A minibinder against an Actinomycetes acyl-CoA thioesterase

An arginine, flanked in sequence by two more, stands where a loop turns into a strand on this Actinomycetes acyl-CoA thioesterase. The starting design, a 68-residue minibinder, lies against that strand. Every structure and binding outcome here is computed, not measured.

Target sequence: MRTQTFDGDVKWSETDASGRIHNTAVFRWAESAEHALCYDLASDLATERLPRRRVEATYHRPLVFRDPYRVTLSVVRLGRTSITYAWTVTSRGELCVEGSHVAVHIDDDGRPTPWPEQFQAAIAEQMTPHPTDSSDALVTHPPEGHHA

Starting binder: GERTVILYVRDGDRIHAFRITLERDDDDDDDDDDTYRLVIEQLGAGDDDDDSPAALLTPDVFKYVPFN

Predicted complex (target, then binder):
């Protein structure tokens, strides 16, 4: 299963007076992972903020100011005008939050519109079990730190 | 328990409705009593092929989500 990661640390502006994150901060982090995926797919959508039809998260452990975190995000469904991502947030190896969201491709009037064909093909490849990624003749790794 | 709030957001001439649901594990005796599930979903949106305008869940909308 292909995944996209986004690493960060909890910023002061993302916390409340108790020192814990505002619950909705994780949705911004998931959006950052989503944009990183689109950038790695060389998609024009890498610079767009798509509307969400649904977001959800289950919070297992609190996160506080300066905690390191890693978002791990994957595509679980591609529809005609929407895409569903699932993601987790871990910190120091512990699962803190798990969630998902549905993003919608829109036209200039804000109405759902089909994905560009190139994007559909790229996402289909992401969802396909890996015929070539586990080849020992091809070794790749993402550059460290390009997400934050 | 479950708590639900309906949020209405004006976007120009349109009004979008969102259902905000906070679900807490009601096992009561659980040491892990802070496990929560938060769902924010656009009302009236059905499936992929629904041509209703997509609601905009942006940081501004997230300000209205209660922290229970």
């Amino acid at each position: 299963m292909r995944t996209q990661t986004f690493d960060g640390d909890v910023k002061w502006s993302e916390t409340d007076a108790s020192g814990r994150i505002h619950n909705t901060a994780v949705f911004r982090w998931a959006e950052s992972a989503e944009h990183a995926l689109c950038y790695d797919l060389a998609s024009d959508l890498a610079t767009e903020r798509l509307p969400r039809r649904r977001v959800e998260a289950t919070y297992h452990r609190p996160l506080v100011f300066r905690d390191p975190y890693r978002v791990t995000l994957s595509v679980v469904r591609l529809g005609r005008t929407s895409i569903t991502y699932a993601w987790t947030v871990t910190s120091r190896g512990e699962l803190c939050v798990e969630g998902s969201h549905v993003a919608v491709h829109i036209d200039d009037d804000g109405r759902p519109t089909p994905w560009p064909e190139q994007f559909q093909a790229a996402i289909a490849e992401q969802m396909t079990p890996h015929p070539t990624d586990s080849s020992d003749a091809l070794v790749t790794h993402p550059p460290e730190g390009h997400h934050a | 328990g479950e708590r639900t709030v309906i949020l209405y957001v004006r976007d120009g001439d349109r009004i979008h409705a969102f259902r905000i649901t906070l679900e807490r594990d009601d096992d009561d005796d659980d040491d892990d009593d802070d496990t929560y599930r938060l769902v924010i979903e656009q009302l009236g949106a059905g499936d992929d092929d629904d041509d209703s305008p997509a609601a905009l869940l942006t940081p501004d909308v997230f300000k209205y989500v209660p922290f229970n």

The central arginine is target R53. The binder's third strand, from Y36 to Q42, pairs with the target strand running from R53 to Y59. The binder loop that follows reaches target P51 and R80, and a helix meets target T24, F27 and R28. Each round changes the baseline, meaning the best binder so far.

Problem 1. Tell me whether D50P with F62L affects binding to the target.

Solution. It seems to: predicted binding improves, and this variant becomes the baseline. In the binder's helix, L62 keeps the phenylalanine's contact with target T24 but not with F27. In the loop, P50 only brushes target P112, much as the aspartate did. Nearby, binder G46 gains a backbone hydrogen bond to target R53, while binder D47 forms a salt bridge with target R54 and rests against V102. Proline may stiffen the loop in a useful shape, though neither change is tested alone.

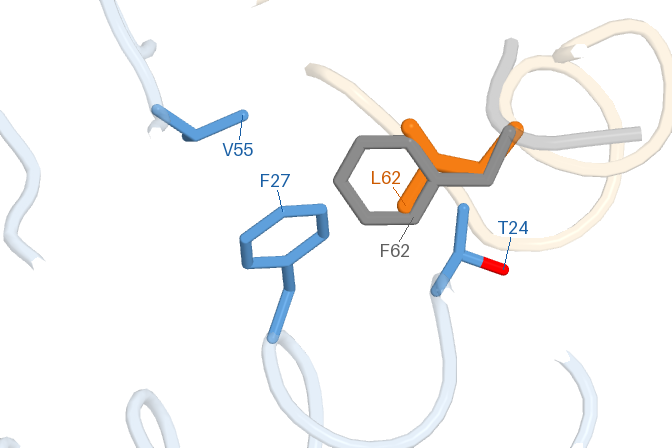
F62L beside target T24, F27 and V55, with the old side chain gray, the new one orange and target residues blue. The close-ups each come from a single predicted structure, whose polar contacts are dashed; the description keeps to bonds found in a majority of the models.

Problem 2. Claim: the I40E and P50Y variant and the baseline bind about equally. True or false?

Solution. False; the variant is predicted to bind far worse and cannot be placed reliably on the target. In the baseline, binder I40 lies against target V55 within the strand pairing. A charge probably suits that nonpolar spot poorly, but trading the loop's proline for a bulky tyrosine may also contribute.

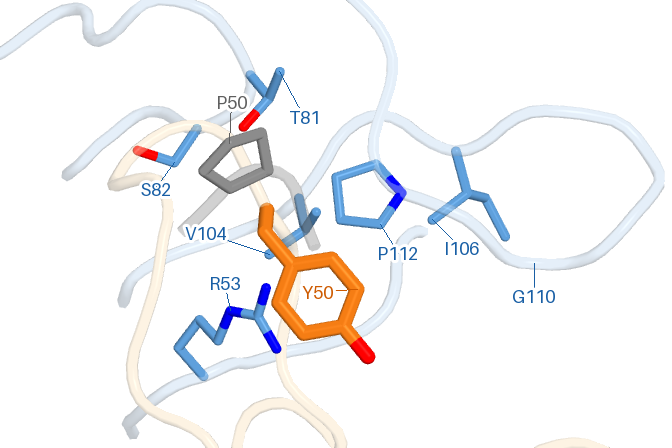
P50Y, with the variant laid onto the earlier pose, near target R53, V104, I106 and P112.

Problem 3. Characterise the effect of E41K with D48K on binding.

Solution. Unfavourable: predicted binding suffers. On the binder's strand, E41 lies against target R54, which K41 only grazes. In the loop, binder D48 hydrogen-bonds to the backbone of target R80, T81 and S82, whereas K48 finds no lasting partner. Binder D51 gains a salt bridge with target R80, but binder D47 loses its bridge to R54. Both changes turn acid into base beside target arginines, a likely reason for the decline.

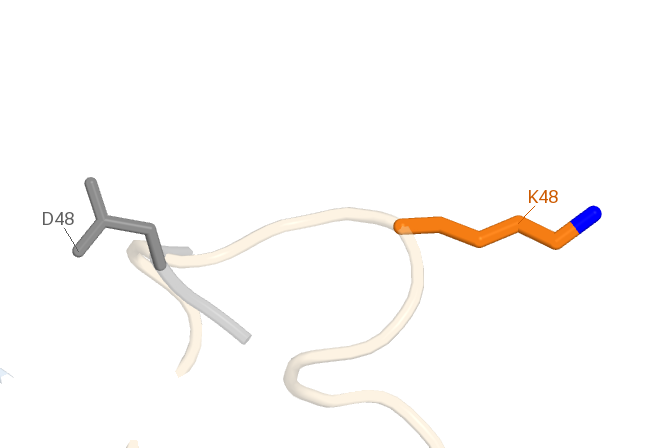
D48K, with the old binder laid onto the new pose and no target residue near enough to draw.

Problem 4. Would the L38I and L57A variant bind better or worse than the baseline?

Solution. Worse, by prediction. On the binder's strand, I38 keeps the backbone pairing with target A57 but leaves F27 for N23 and Y59. In the loop, shortening binder L57 gives up contact with target R52 and V55. Either loss of packing could be responsible.

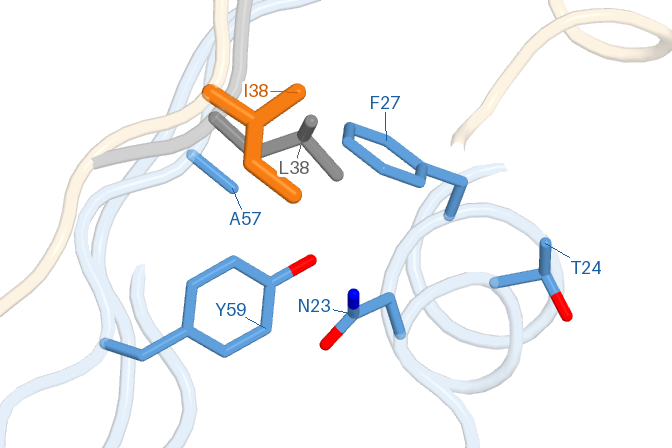
L38I among target N23, F27, A57 and Y59.

Problem 5. Tell me whether F18L affects binding.

Solution. It seems to: predicted binding weakens. Binder F18, on the second strand, only skims target R52 and R53, and leucine makes no persistent contact. Hydrogen bonds from binder R14 to target D109 and from binder Q42 to target R53 also disappear. The ring may help position its surroundings despite touching so little.

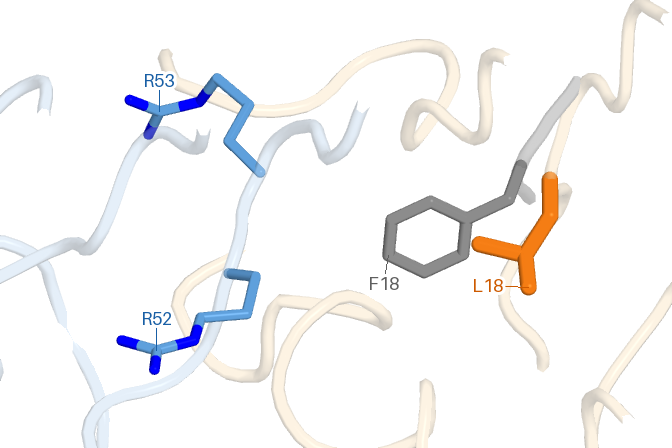
F18L near target R52 and R53.

Problem 6. Claim: the L38F variant and the baseline bind about equally. True or false?

Solution. False; the variant is expected to bind worse. Phenylalanine keeps this strand position's contacts with target F27 and A57, so the cost seems to lie elsewhere. Binder L56 leaves target R49 and L50, and the backbone bond to target R52 passes from binder A55 to L57. The ring may fit only by displacing the loop.

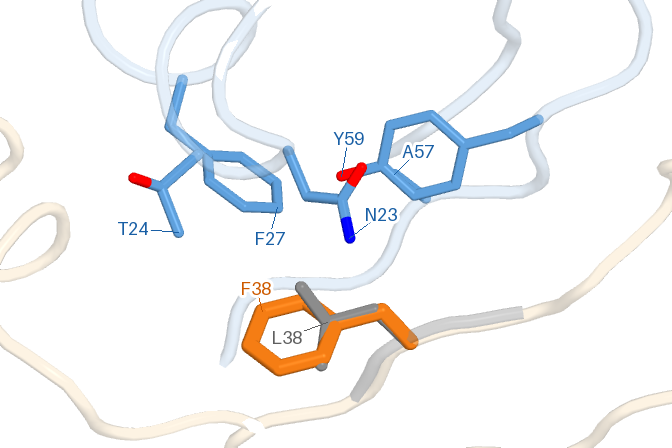
L38F among target N23, T24, F27 and A57.

Problem 7. Characterise the effect of F18L with I40S on binding.

Solution. Strongly unfavourable: predicted binding falls far, and no dependable bound arrangement emerges. F18L alone costs less, which implicates I40S in the extra damage. Serine is small and polar and, like the glutamate tried earlier, probably cannot replace isoleucine's nonpolar cover of target V55.

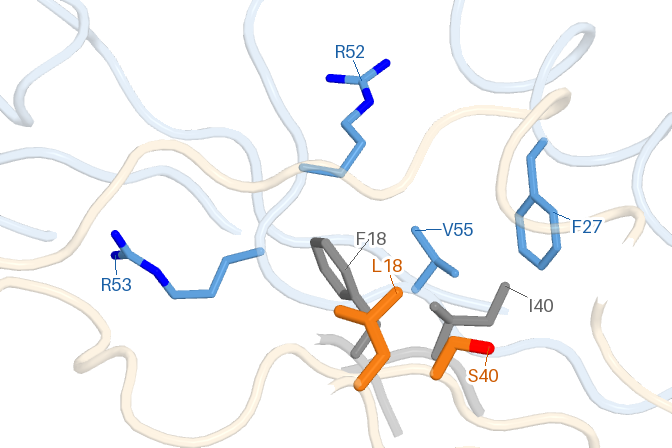
I40S and F18L near target F27, R52, R53 and V55.

Problem 8. Would the F67M variant bind better or worse than the baseline?

Solution. Neither; the prediction is about the same, and the baseline stays. In the binder's tail, F67 rests on target N23, while methionine rests on neighbouring H22. Binder P59 loses contact with target R28. The tail appears to accept either nonpolar side chain.

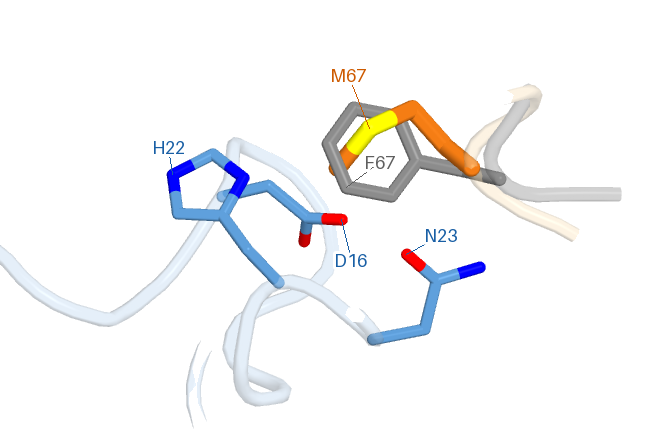
F67M near target D16, H22 and N23.

Problem 9. Tell me whether F18Y affects binding.

Solution. It seems to: predicted binding improves, and F18Y joins the baseline. Where phenylalanine merely skims target R52 and R53, tyrosine hydrogen-bonds to the R52 backbone. It retains the ring that leucine lacks and adds a hydroxyl, which plausibly turns a loose approach into a specific contact.

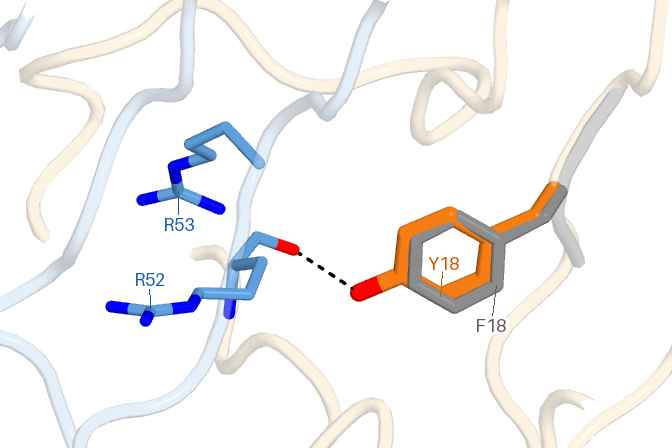
F18Y beside target R52 and R53.

Problem 10. Claim: the D32P variant and the baseline bind about equally. True or false?

Solution. True, about equally by prediction, so the change is not kept. Binder D32 sits in a loop with no regular target partner. With proline, its backbone hydrogen-bonds to target R20, and binder D33 forms a salt bridge there too. These added contacts bring no evident benefit, perhaps because the loop is mobile and exposed to water.

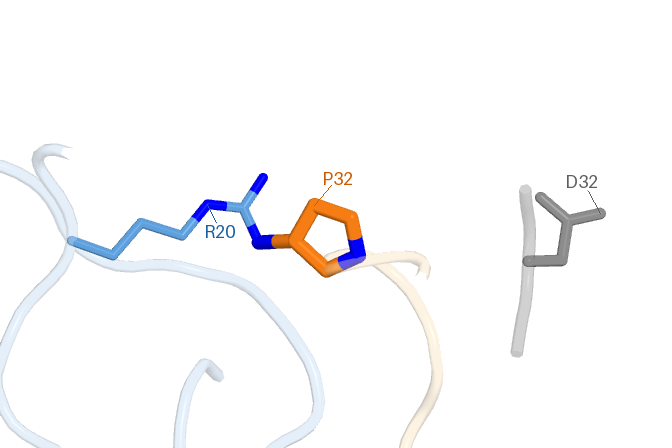
D32P near target R20, with the old binder laid onto the new pose.

Problem 11. Characterise the effect of S52M with T58W on binding.

Solution. Very unfavourable: predicted binding drops sharply. In the binder's loop, M52 preserves the serine's backbone bond to target R53, and W58 leans on target R49, which threonine hardly reaches. However, binder Y18 and D47 lose their links to target R52 and R54. Added bulk may disturb the loop, though this round cannot separate the changes.

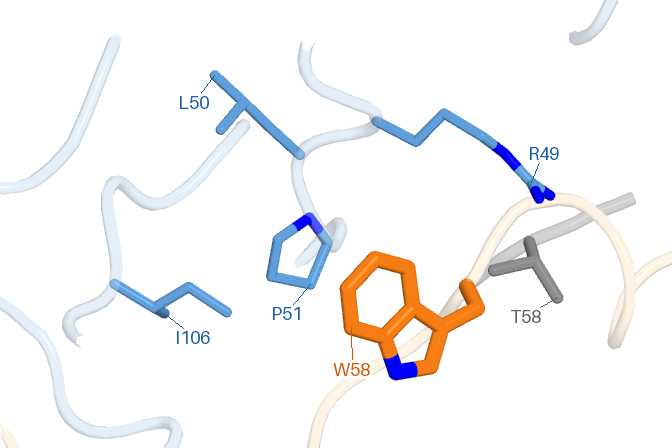
T58W near target R49, L50 and P51, with the old binder laid onto the new pose.

Problem 12. Would the T58W variant bind better or worse than the baseline?

Solution. Far worse, in the prediction, so tryptophan is enough for a large loss without S52M. Here it settles against target R52 and V55, which binder L57 already contacts in the baseline. Crowding just before the binder's helix is possible, but the contacts do not explain the size of the drop.

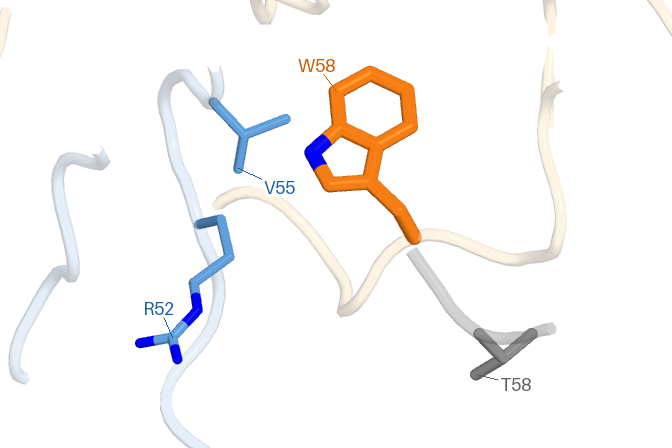
T58W against target R52 and V55, with the old binder laid onto the new pose.

Problem 13. Tell me whether Y36W affects binding.

Solution. It seems to: predicted binding weakens greatly. At the start of the binder's third strand, both residues pair with target Y59 and lie against it. Only tyrosine also touches and hydrogen-bonds to target N23, and the variant loses binder Y18's bond to target R52 as well. Tryptophan's wider ring, lacking the hydroxyl, seems a poor match.

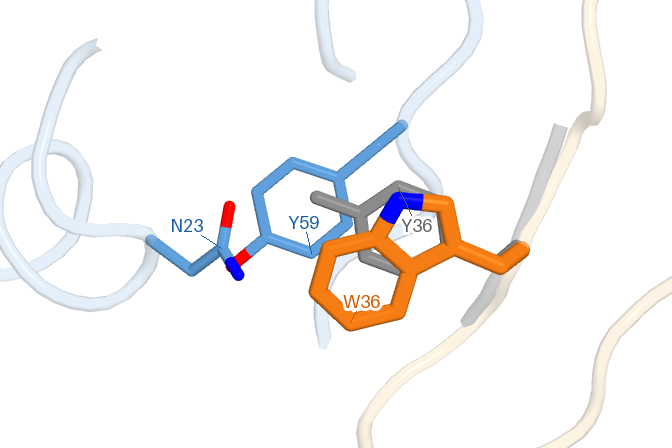
Y36W beside target N23 and Y59.

Problem 14. Claim: the R37K and L56G variant and the baseline bind about equally. True or false?

Solution. False; the variant's modelled binding is worse. On the strand, binder R37 forms a salt bridge with target E56 that lysine fails to keep, despite its matching charge. In the loop, binder L56 covers target R49, L50 and P51, whereas glycine scarcely reaches P51. Either loss could account for the result.

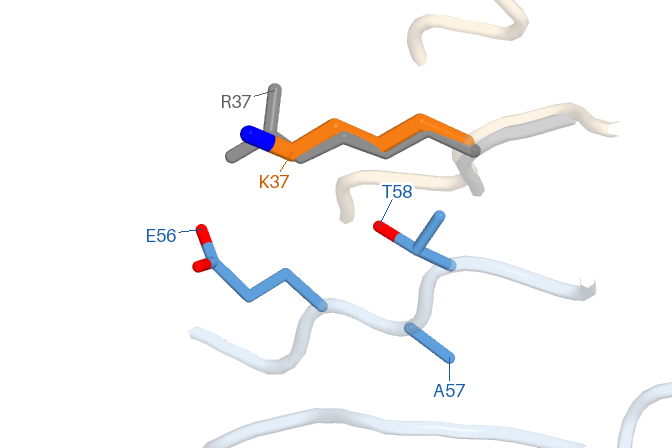
R37K near target E56, A57 and T58.

Problem 15. Characterise the effect of L56I on binding.

Solution. Markedly unfavourable: predicted binding is far weaker. Isoleucine only grazes target P51, giving up leucine's broad hold on R49 through P51. Binder Y18 and D47 also lose their links to target R52 and R54. The isomers are equal in size, so branching closer to the backbone probably suits this loop less well.

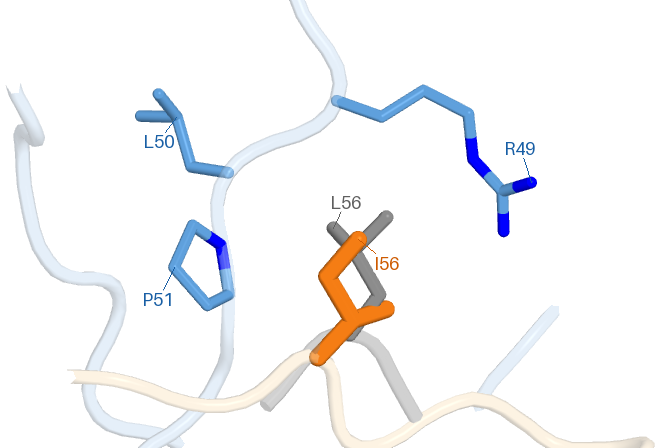
L56I near target R49, L50 and P51.

Problem 16. Would the L56I and T58A variant bind better or worse than the baseline?

Solution. Worse, as predicted here, though by less than L56I alone. Binder I56 now reaches target R49 and P51 but still misses L50, and binder I40 loses its packing against target V55. Like threonine, binder A58 only brushes target R49. The smaller neighbour may give isoleucine room to settle, but T58A is untested by itself.

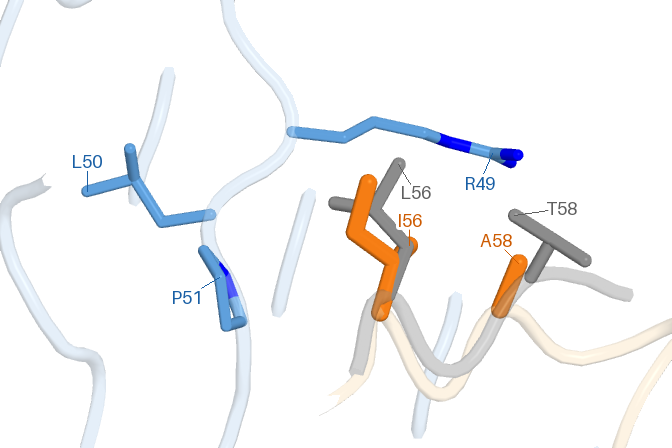
L56I and T58A near target R49, L50 and P51.

Problem 17. Tell me whether A54M affects binding.

Solution. It seems to: predicted binding weakens by a large margin. Binder A54, in the loop, rests on target P51. Methionine extends that contact to target R53, V104, I106 and P112 and gains a backbone bond with G110. Yet binder Y18 and Q42 lose hydrogen bonds to target R52 and R53. The longer side chain appears to win its contacts at the expense of more useful ones.

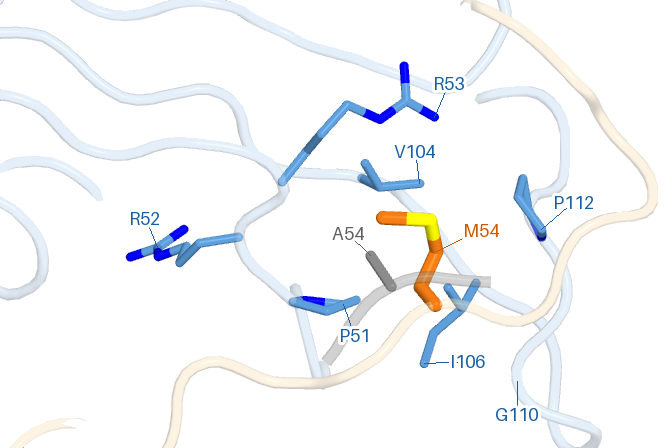
A54M among target P51, R53, V104, I106 and P112.

Problem 18. Claim: the L38V and Q42W variant and the baseline bind about equally. True or false?

Solution. False; the variant is expected to bind far worse. Both strand positions keep their backbone pairing, but binder V38 leaves target F27 for Y59, and binder W42 loses glutamine's side-chain contacts with target R53. The binder shifts, breaking its Y18 and G46 bonds to target R52 and R53. Valine may be too short and tryptophan too bulky; their shares are unresolved.

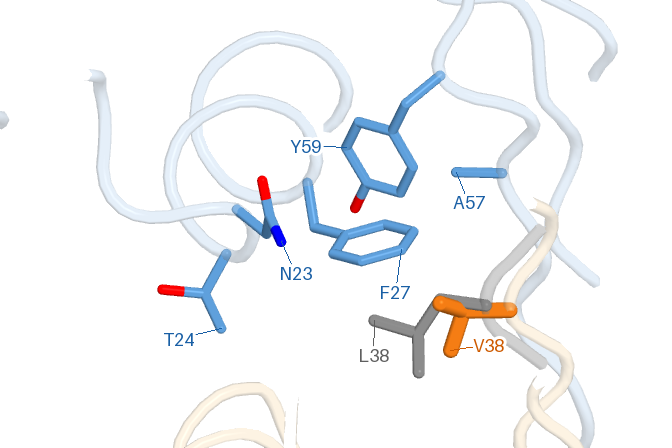
L38V among target N23, F27, A57 and Y59.

Problem 19. Characterise the effect of T58W with P59D on binding.

Solution. Heavily unfavourable: predicted binding is much poorer. In the binder's helix, P59 lies against target R28, and aspartate instead forms salt bridges with target R28 and R49. Binder W58 again meets target R52 and V55, while binder Y18 and D47 lose their target links. The new charge pairs do not rescue T58W, and P59D's own effect remains unknown.

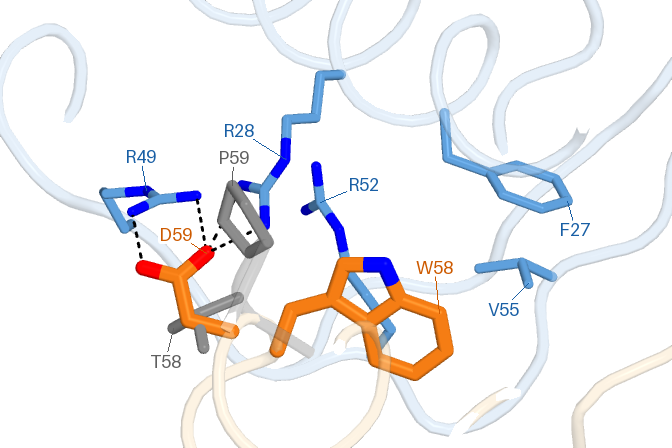
T58W and P59D near target R28, R49, R52 and V55.

The best design carries F18Y, D50P and F62L. Its modelled interface is confident, and it is predicted to bind far better than the starting design.

Final binder: GERTVILYVRDGDRIHAYRITLERDDDDDDDDDDTYRLVIEQLGAGDDDPDSPAALLTPDVLKYVPFN

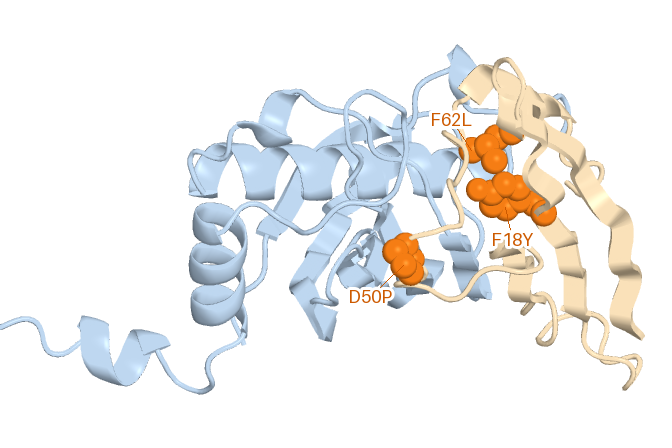
The whole final complex, with the target pale blue, the binder pale orange and side chains that differ from the start as orange spheres.

The predictions favor a binder strand paired with target R53 through Y59. Along it, they favor binder Y36 for its hydrogen bond to target N23, binder L38 against target F27, and a nonpolar binder I40 over target V55. Evidence from paired changes also supports keeping binder R37 opposite target E56 and binder Q42 against target R53. On the neighbouring binder strand, tyrosine at 18 is preferred for its bond to the target R52 backbone.

In the binder's loop, the predictions favor a small residue at 54, leucine at 56 over target R49 through P51, and acids at 47 and 48 facing target R54 and the R80 to S82 turn. Binder P50 and L62 are supported as a pair, while positions 32 and 67 tolerate the changes tried. The predictions argue against tryptophan at binder 36 or 58, methionine at 54, polar residues at 40, lysines at 41 and 48 together, and reshaping the leucines at 38 and 56. Added contacts seem of little use when they displace those around target R52 to R54.